Interviewer: The target is a HEAT repeat domain-containing protein from Micrococcaceae, possibly just one domain of it: MDRHDWDVHLPEPHRPRPDAGPVPPAAVLAGLESEDWQVREAACRVAGGQGVTEAERALEGLLADPDPRVRSAAAHALGTVGRESAARVLHGLVMDPDSVLASAAEEALERIAERLGRPDLRPGTDY

The starting design is a 65-residue minibinder: SAEEEKRAKYINLIVQTYGQAMKEGGYSDEEIEKIIEKLEKVLEKLSLEELVKLAKETLEEAAAQ

Predicted complex (target, then binder):
Amino acid sequence: MDRHDWDVHLPEPHRPRPDAGPVPPAAVLAGLESEDWQVREAACRVAGGQGVTEAERALEGLLADPDPRVRSAAAHALGTVGRESAARVLHGLVMDPDSVLASAAEEALERIAERLGRPDLRPGTDY
Amino acid sequence: SAEEEKRAKYINLIVQTYGQAMKEGGYSDEEIEKIIEKLEKVLEKLSLEELVKLAKETLEEAAAQ
């Protein structure tokens, strides 16, 4: 595709781009701080999908988000980027009354334990 | 102000995402700076609501990749 064609089409601010590349970590972090839950949820999904390790602390905070869809997305994203501190929080969530969040926390713990070589972090263990 | 800070955050999110996509598309840093300046001028005319919608759409498209 010609770079000049790209220049002509880029600055339409209300038109989403079909081939958006990786979102920079700073933009992901800004999205995680949005007052709009849909922006926060989408930012969680990007953080997990792109492996944005810089987002771990913000994602841990979003496990307590007022919107259940944001909480679930944050838990899933932590499966990709979370470490031991995230695992501690997630262990508290495997019995959460929100069954979607509890299931996401279990899945996240399995992924963290595998990625870190830490079977003691798996759900159902006393670590 | 609080609204101006929110607007700046959404504008930065959109600009950074477009800038990264142009970089991967082979634009030089100088070309990117010129295009981003034009984009910022357009975004500064949008309402907070319009900026939020565009930021959401930008992130949703990236998440679908």
């Amino acid at each position: 595709m010609d770079r000049h064609d790209w220049d002509v089409h880029l600055p339409e601010p209300h038109r989403p781009r079909p081939d958006a590349g990786p979102v920079p970590p700073a933009a992901v972090l800004a999205g995680l701080e949005s007052e709009d839950w849909q922006v926060r949820e989408a930012a969680c999904r990007v953080a997990g999908g792109q492996g944005v390790t810089e987002a771990e602390r913000a994602l841990e905070g979003l496990l307590a988000d007022p919107d259940p869809r944001v909480r679930s997305a944050a838990a899933h994203a932590l499966g990709t980027v979370g470490r031991e501190s995230a695992a501690r929080v997630l262990h508290g969530l495997v019995m959460d009354p929100d069954s979607v969040l509890a299931s996401a926390a279990e899945e996240a713990l399995e992924r963290i334990a595998e990625r870190l070589g830490r079977p003691d972090l798996r759900p159902g263990t006393d670590y | 102000s609080a609204e101006e800070e929110k607007r700046a955050k959404y504008i930065n999110l959109i600009v950074q995402t477009y800038g990264q996509a142009m970089k991967e598309g082979g634009y030089s840093d100088e070309e990117i700076e010129k295009i981003i300046e034009k984009l910022e001028k357009v975004l500064e005319k949008l309402s907070l609501e319009e900026l939020v919608k565009l930021a959401k759409e930008t992130l949703e498209e990236a998440a679908a990749q």

How does it sit on the target?

Designer: It has three helices, but no placement on the target that can be trusted. All structures here are predicted, and every verdict on binding is computed from them rather than measured.

Interviewer: The first trial concerns the binder's second helix. If I introduce Leu39 to Trp, does binding go down?

Designer: Yes, it is predicted to drop. With no reliable pose before or after, contacts cannot say why.

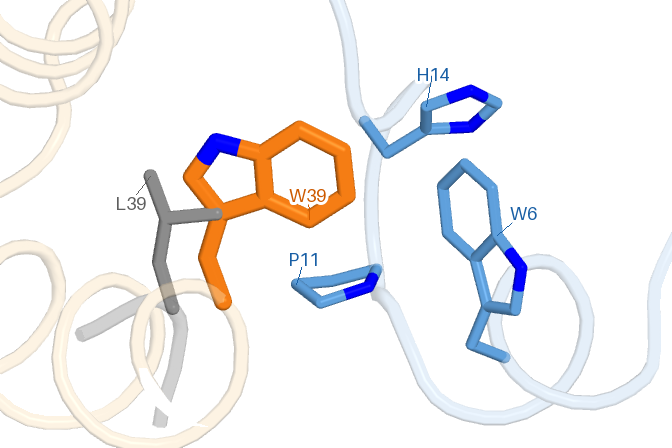
Binder Leu39 to Trp, with the old side chain gray, the new one orange, and target Trp6, Pro11 and His14 blue. In every panel, a dashed line is a polar contact in that particular model; the text counts only contacts that most of the models share.

Interviewer: Will Glu60 to Trp, in the third helix, let the binder engage the target more strongly?

Designer: No, less strongly, by prediction. Trading a charge for a large aromatic ring leaves the placement unresolved.

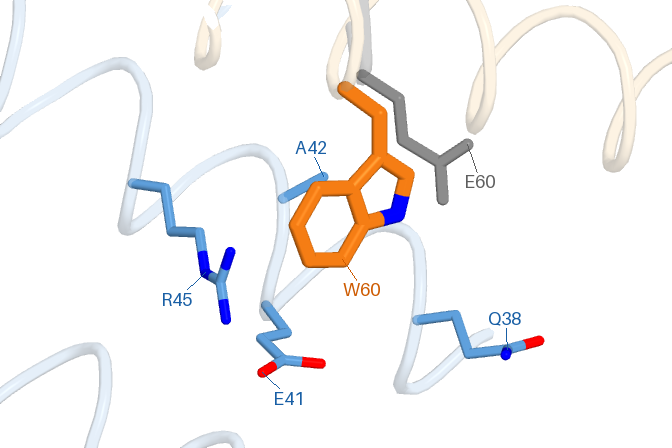
Glu60 to Trp, with target Gln38, Glu41, Ala42 and Arg45.

Interviewer: Comment on whether Tyr10 to Lys in the first helix, with Tyr27 to Arg in the following loop, favours binding.

Designer: The pair disfavours predicted binding. Two rings give way to positive charges, but neither change can be singled out, and the pose stays uncertain.

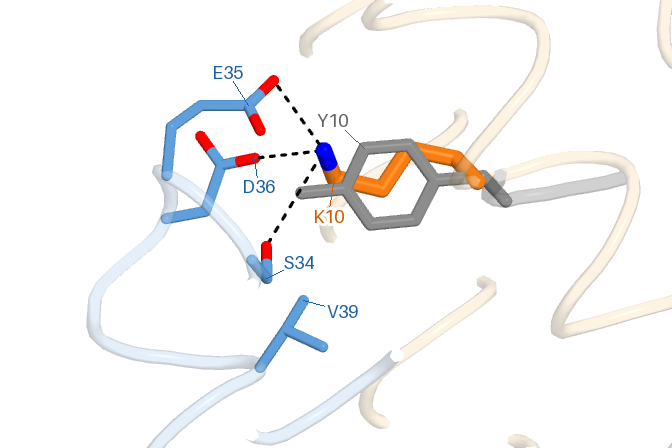
Tyr10 to Lys, with target Ser34, Glu35, Asp36 and Val39.

Interviewer: Rate Glu57 to Asp, in the third helix, as positive, negative or null for affinity.

Designer: Null, the prediction suggests. The side chain shortens and keeps its charge, the binder remains unplaced, and Glu57 stays.

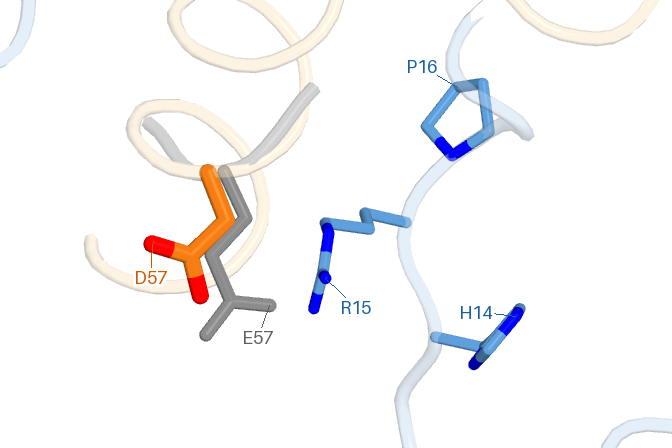
Glu57 to Asp, with target His14, Arg15 and Pro16.

Interviewer: How does Glu24 to Val in the first helix, with Tyr27 to Leu in the loop, change affinity?

Designer: It probably lowers it, as modelled. There is still no dependable pose to interpret.

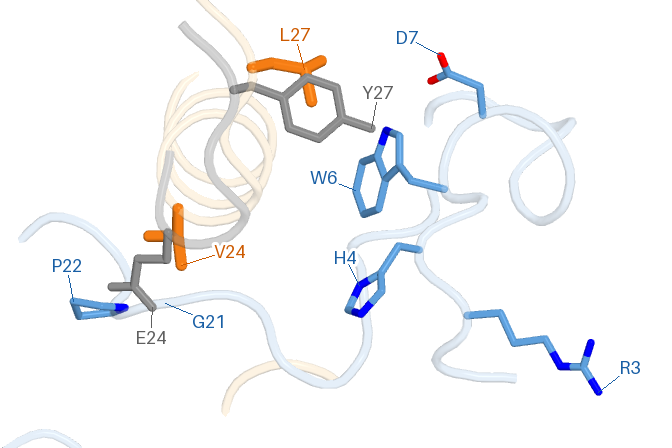
Glu24 to Val and Tyr27 to Leu, with target Arg3, Trp6, Gly21 and Pro22.

Interviewer: If I introduce Ala62 to Phe in the third helix, does binding go down?

Designer: Yes, predicted binding falls, and the added bulk brings no clear placement. The starting sequence remains the working design.

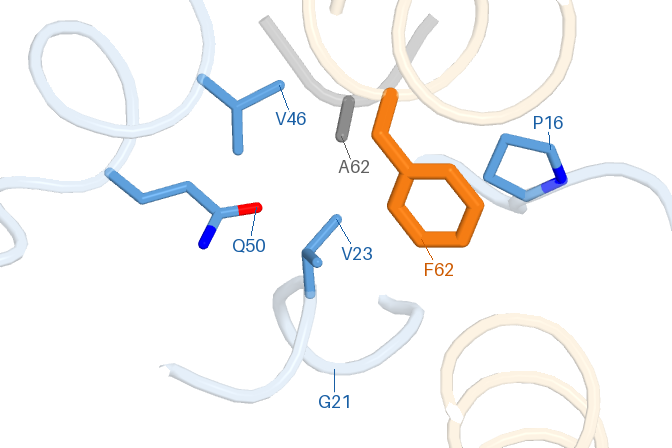
Ala62 to Phe, with target Pro16, Val23, Val46 and Gln50.

Interviewer: Will Val42 to Glu, in the second helix, make the binder engage more strongly?

Designer: Yes, far more strongly in the prediction, and it enters the working design. A credible pose appears, though Glu42 only grazes target Trp6 and His9, too little to explain the gain. Perhaps replacing a hydrophobic side chain with a charged one discourages competing placements.

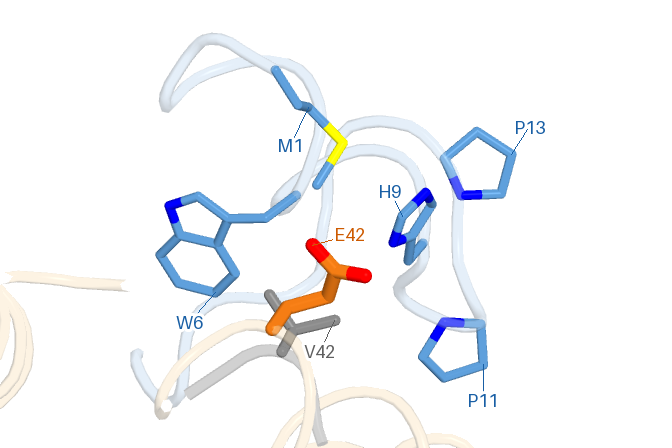
Val42 to Glu, with target Trp6, His9 and Pro11.

Interviewer: In that pose, Thr17 in the first helix rests on target Pro18, and the loop's Tyr27 on target Pro11. Does Thr17 to Leu with Tyr27 to Met favour or disfavour binding?

Designer: It disfavours modelled binding, so neither is kept. Leu17 meets target Val23, and Met27 target His14. Binder Gln16 trades its hydrogen bond to the backbone of target Ala27 for packing, while binder Leu13 and Leu59 lose target Ala30 and Ala43. Those losses may outweigh the new contacts.

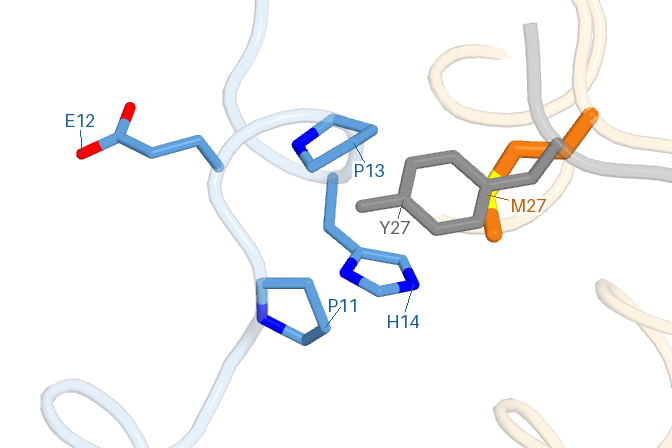
Tyr27 to Met, with target Pro11, Glu12, Pro13 and His14.

Interviewer: In the first helix, Tyr10 lies against target Ser34 and hydrogen-bonds to it, while Gln16 bonds to the backbone of target Ala27. Rate Tyr10 to Leu with Gln16 to Tyr.

Designer: Strongly negative for predicted affinity, and the pair is dropped. The binder no longer has a reliable placement. Those hydrogen bonds may have helped position it, though either mutation could be responsible.

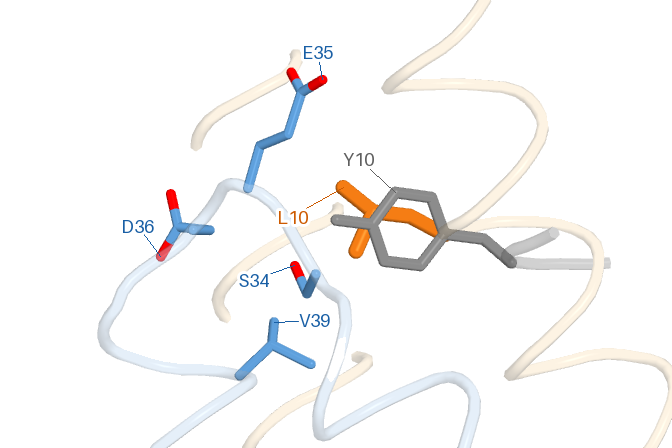
Tyr10 to Leu, with target Ser34, Glu35, Asp36 and Val39.

Interviewer: Met22, in the first helix, has no consistent contact with the target. How does Met22 to Leu change affinity?

Designer: It is expected to raise it, and joins the working design. Leu22 settles against target Pro18. A branched, less flexible hydrocarbon plausibly fits the nonpolar proline ring better.

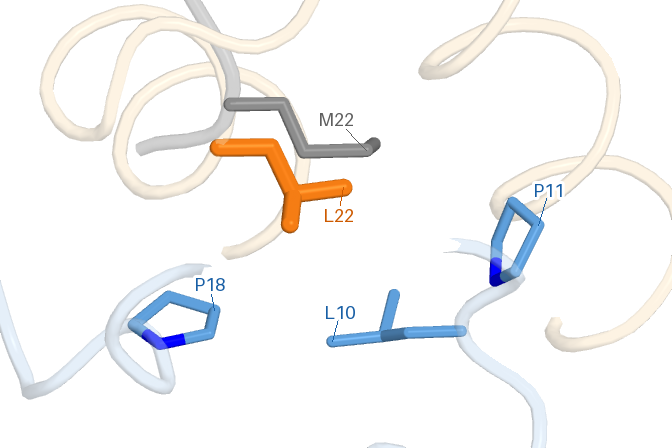
Met22 to Leu, with target Leu10, Pro11 and Pro18.

Interviewer: Binder Thr17 now just brushes target Val23, Pro24 and Ala27. If I introduce Thr17 to Ile, does binding go down?

Designer: No, predicted binding goes up, and Ile17 is kept. The pose shifts, with Ile17 against target Val23 and Ala27, and binder Gln16 also packing against that alanine. Isoleucine keeps threonine's branching but replaces its hydroxyl with hydrocarbon, which likely suits this nonpolar patch.

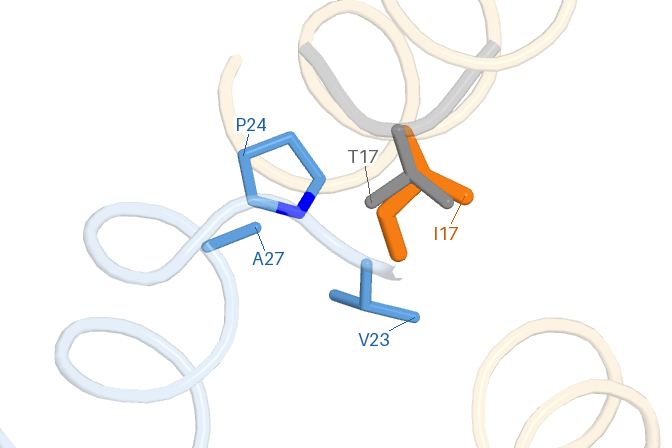
Thr17 to Ile, with target Val23, Pro24 and Ala27.

Interviewer: Binder Gln16 sits on target Ala27, and binder Tyr27 now on target Arg3. Will Gln16 to Arg with Tyr27 to Glu strengthen engagement?

Designer: No, it is predicted to weaken, so both are set aside. Arg16 touches target Ala26, while Glu27 finds no lasting partner despite a charge complementary to arginine. Losing the tyrosine's packing may be the cost, but the pair doesn't isolate it.

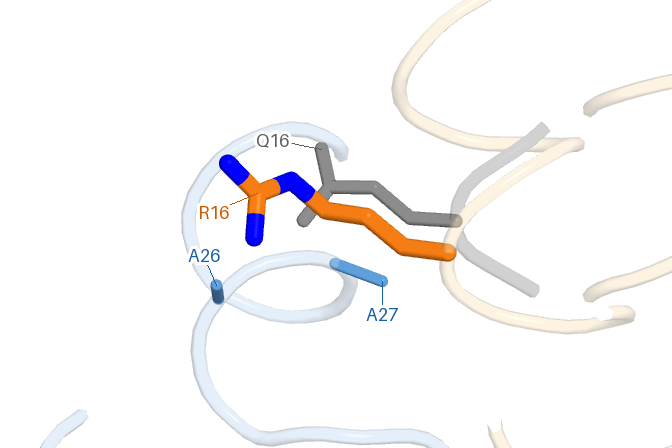
Gln16 to Arg, with target Ala26 and Ala27.

Interviewer: Binder Glu24 lies against target Gly21 and Pro22, while Leu54, in the third helix, has no regular target contact. Comment on Glu24 to Ser with Leu54 to Asn.

Designer: It neither favours nor disfavours computed binding, and isn't carried forward. Ser24 skims target Ala20, Gly21 and Pro22, Asn54 grazes target Val8, and binder Tyr10 loses its packing with target Ser34. Neither replaced side chain seems essential.

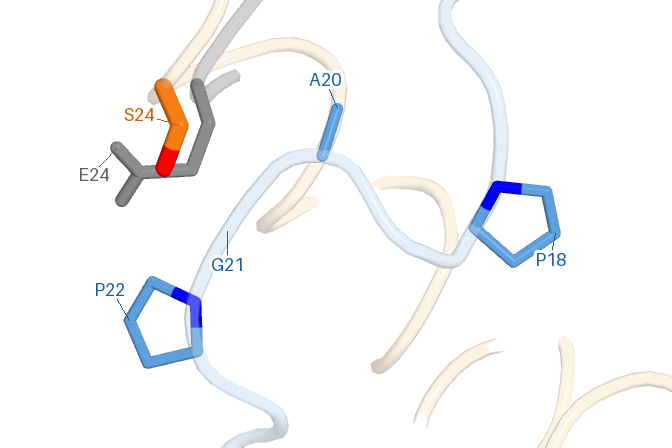
Glu24 to Ser, with target Pro18, Ala20, Gly21 and Pro22.

Interviewer: In the third helix, Leu59 contacts target Ala42 and Val46, and Ala63 contacts target Arg45 and Val46. Rate Leu59 to Val with Ala63 to Leu.

Designer: Negative by a wide margin in the prediction, so the working design stands. The pose becomes unreliable. Valine may fall short of the target helix, or leucine may crowd a spot that fits alanine.

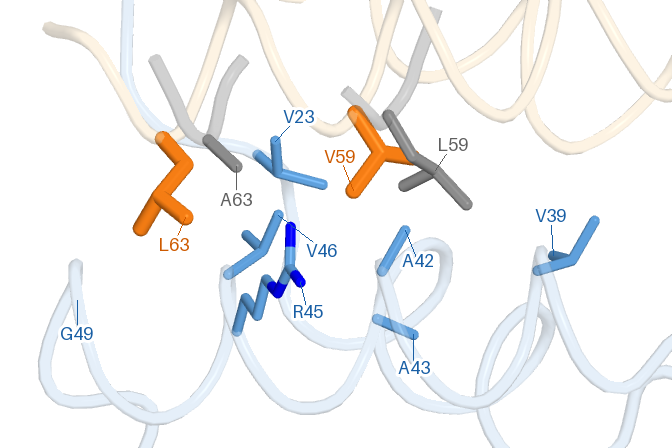
Leu59 to Val and Ala63 to Leu, with target Ala42, Ala43, Arg45 and Val46.

Interviewer: Glu40, in the second helix, has no persistent target contact. How does Glu40 to Lys change affinity?

Designer: Predicted affinity is about unchanged, and Glu40 stays. Lysine finds no partner either, which is probably why reversing the charge matters little.

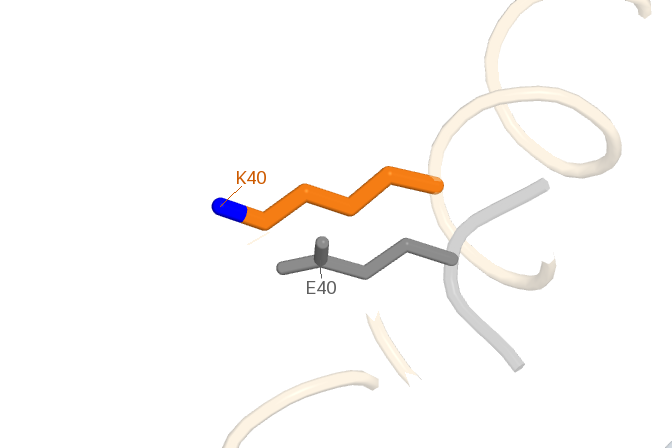
Glu40 to Lys, with no target residue near enough to draw.

Interviewer: Ala21, in the first helix, lightly touches target Pro18, and binder Leu54 still lacks a target partner. If I introduce Ala21 to Pro with Leu54 to Lys, does binding go down?

Designer: Yes, modelled binding drops, and neither is kept. Pro21 meets target Pro18 and Gly21, and Lys54 target Trp6. But the pose shifts: binder Tyr10 loses its packing with target Ser34, and binder Leu13 moves from target Ala30 to Ala27. Proline may distort the helix, though the lysine could also contribute.

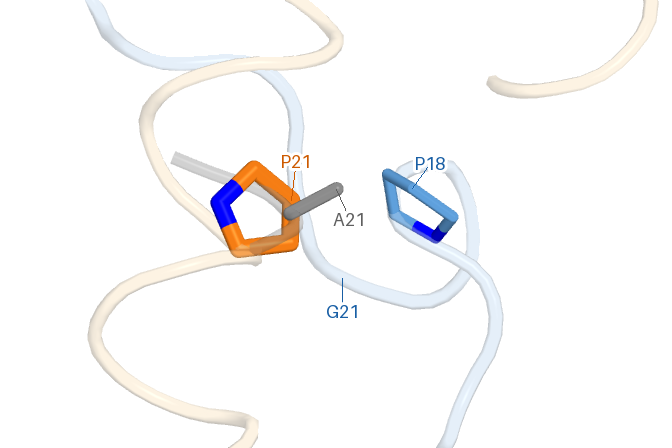
Ala21 to Pro, with target Pro18 and Gly21.

Interviewer: Binder Gln16 rests on target Ala27, and Ile35, in the second helix, just reaches target Trp6. Will Gln16 to Met with Ile35 to Leu let the binder engage more strongly?

Designer: Yes, more strongly, as predicted, and both enter the working design. Met16 spans target Ala26 and Ala27, while Leu35 makes no stable target contact. A flexible nonpolar chain over the alanine methyl groups is a plausible reason, but Leu35 may help indirectly.

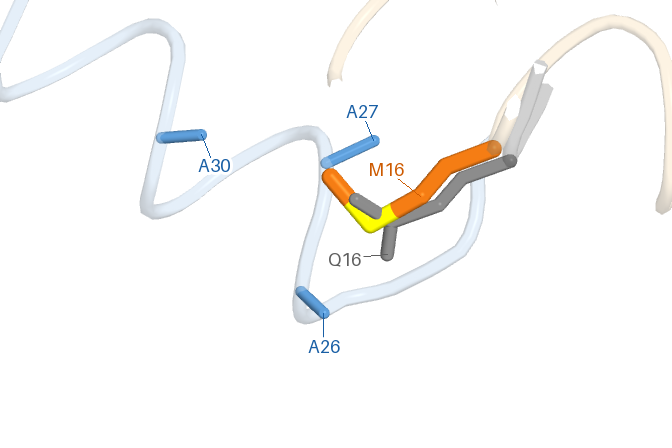
Gln16 to Met, with target Ala26, Ala27 and Ala30.

Interviewer: Gln20, in the first helix, leans on target Pro24. Does Gln20 to Leu favour or disfavour binding?

Designer: It disfavours predicted binding, so Gln20 stays. Leu20 reaches target Pro22 as well as Pro24, but the pose shifts. The local gain may come at the expense of the wider fit, though the contacts don't show how.

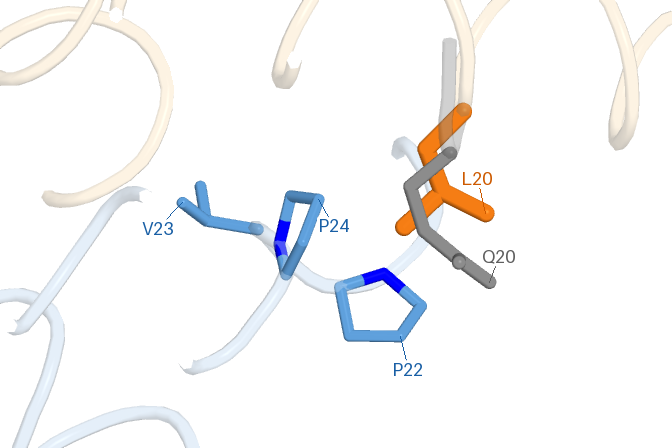
Gln20 to Leu, with target Pro22, Val23 and Pro24.

Interviewer: Which design comes out best overall?

Designer: The one carrying Val42 to Glu, Met22 to Leu, Thr17 to Ile, Gln16 to Met and Ile35 to Leu. It has a confidently modelled interface and far better predicted binding than the start: SAEEEKRAKYINLIVMIYGQALKEGGYSDEEIEKLIEKLEKELEKLSLEELVKLAKETLEEAAAQ

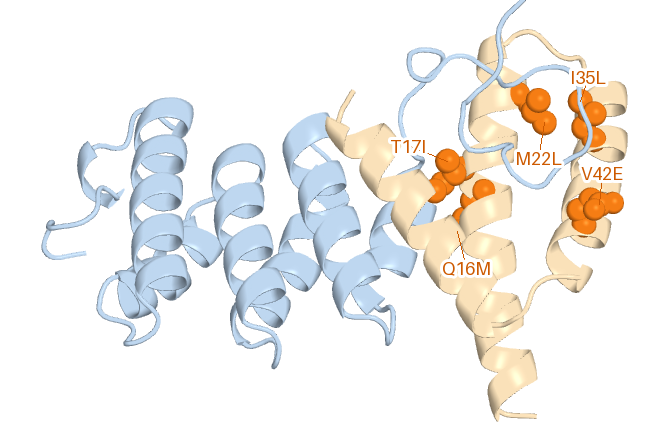
The whole final complex, with the target pale blue, the binder pale orange and side chains that differ from the start as orange spheres.

Interviewer: So what does this target want from a binder?

Designer: The predictions favour a first helix with a nonpolar centre: Leu13, Met16 and Ile17 cover target Val23, Ala26, Ala27 and Ala30. On one side, binder Lys6 forms a salt bridge with target Glu35, and binder Tyr10 hydrogen-bonds to target Ser34 and touches target Val39. On the other, polar Gln20 meets target Pro24. Binder Tyr18, Ala21, Leu39 and Glu42 gather around target Trp6 and Leu10. Glutamate is much preferred to valine at binder position 42, and leucine beats methionine at 22, although its proline contact doesn't persist in the final model.

The third helix sets Leu59 and small Ala63 against target Ala42, Ala43, Arg45 and Val46, with Val52 and Lys56 on target Asp36 and Gln38.

The predictions discourage resizing binder positions 59 and 63 together, replacing Tyr10 or Tyr27, and putting proline at 21 or arginine or tyrosine at 16, though all that evidence comes from paired mutations. They also discourage indiscriminate hydrophobicity: large aromatics fail to settle an unplaced binder, and leucine at 20 gains a contact yet fares worse. They favour moderately sized nonpolar side chains over the target's alanines and valines, with the flanking polar contacts preserved.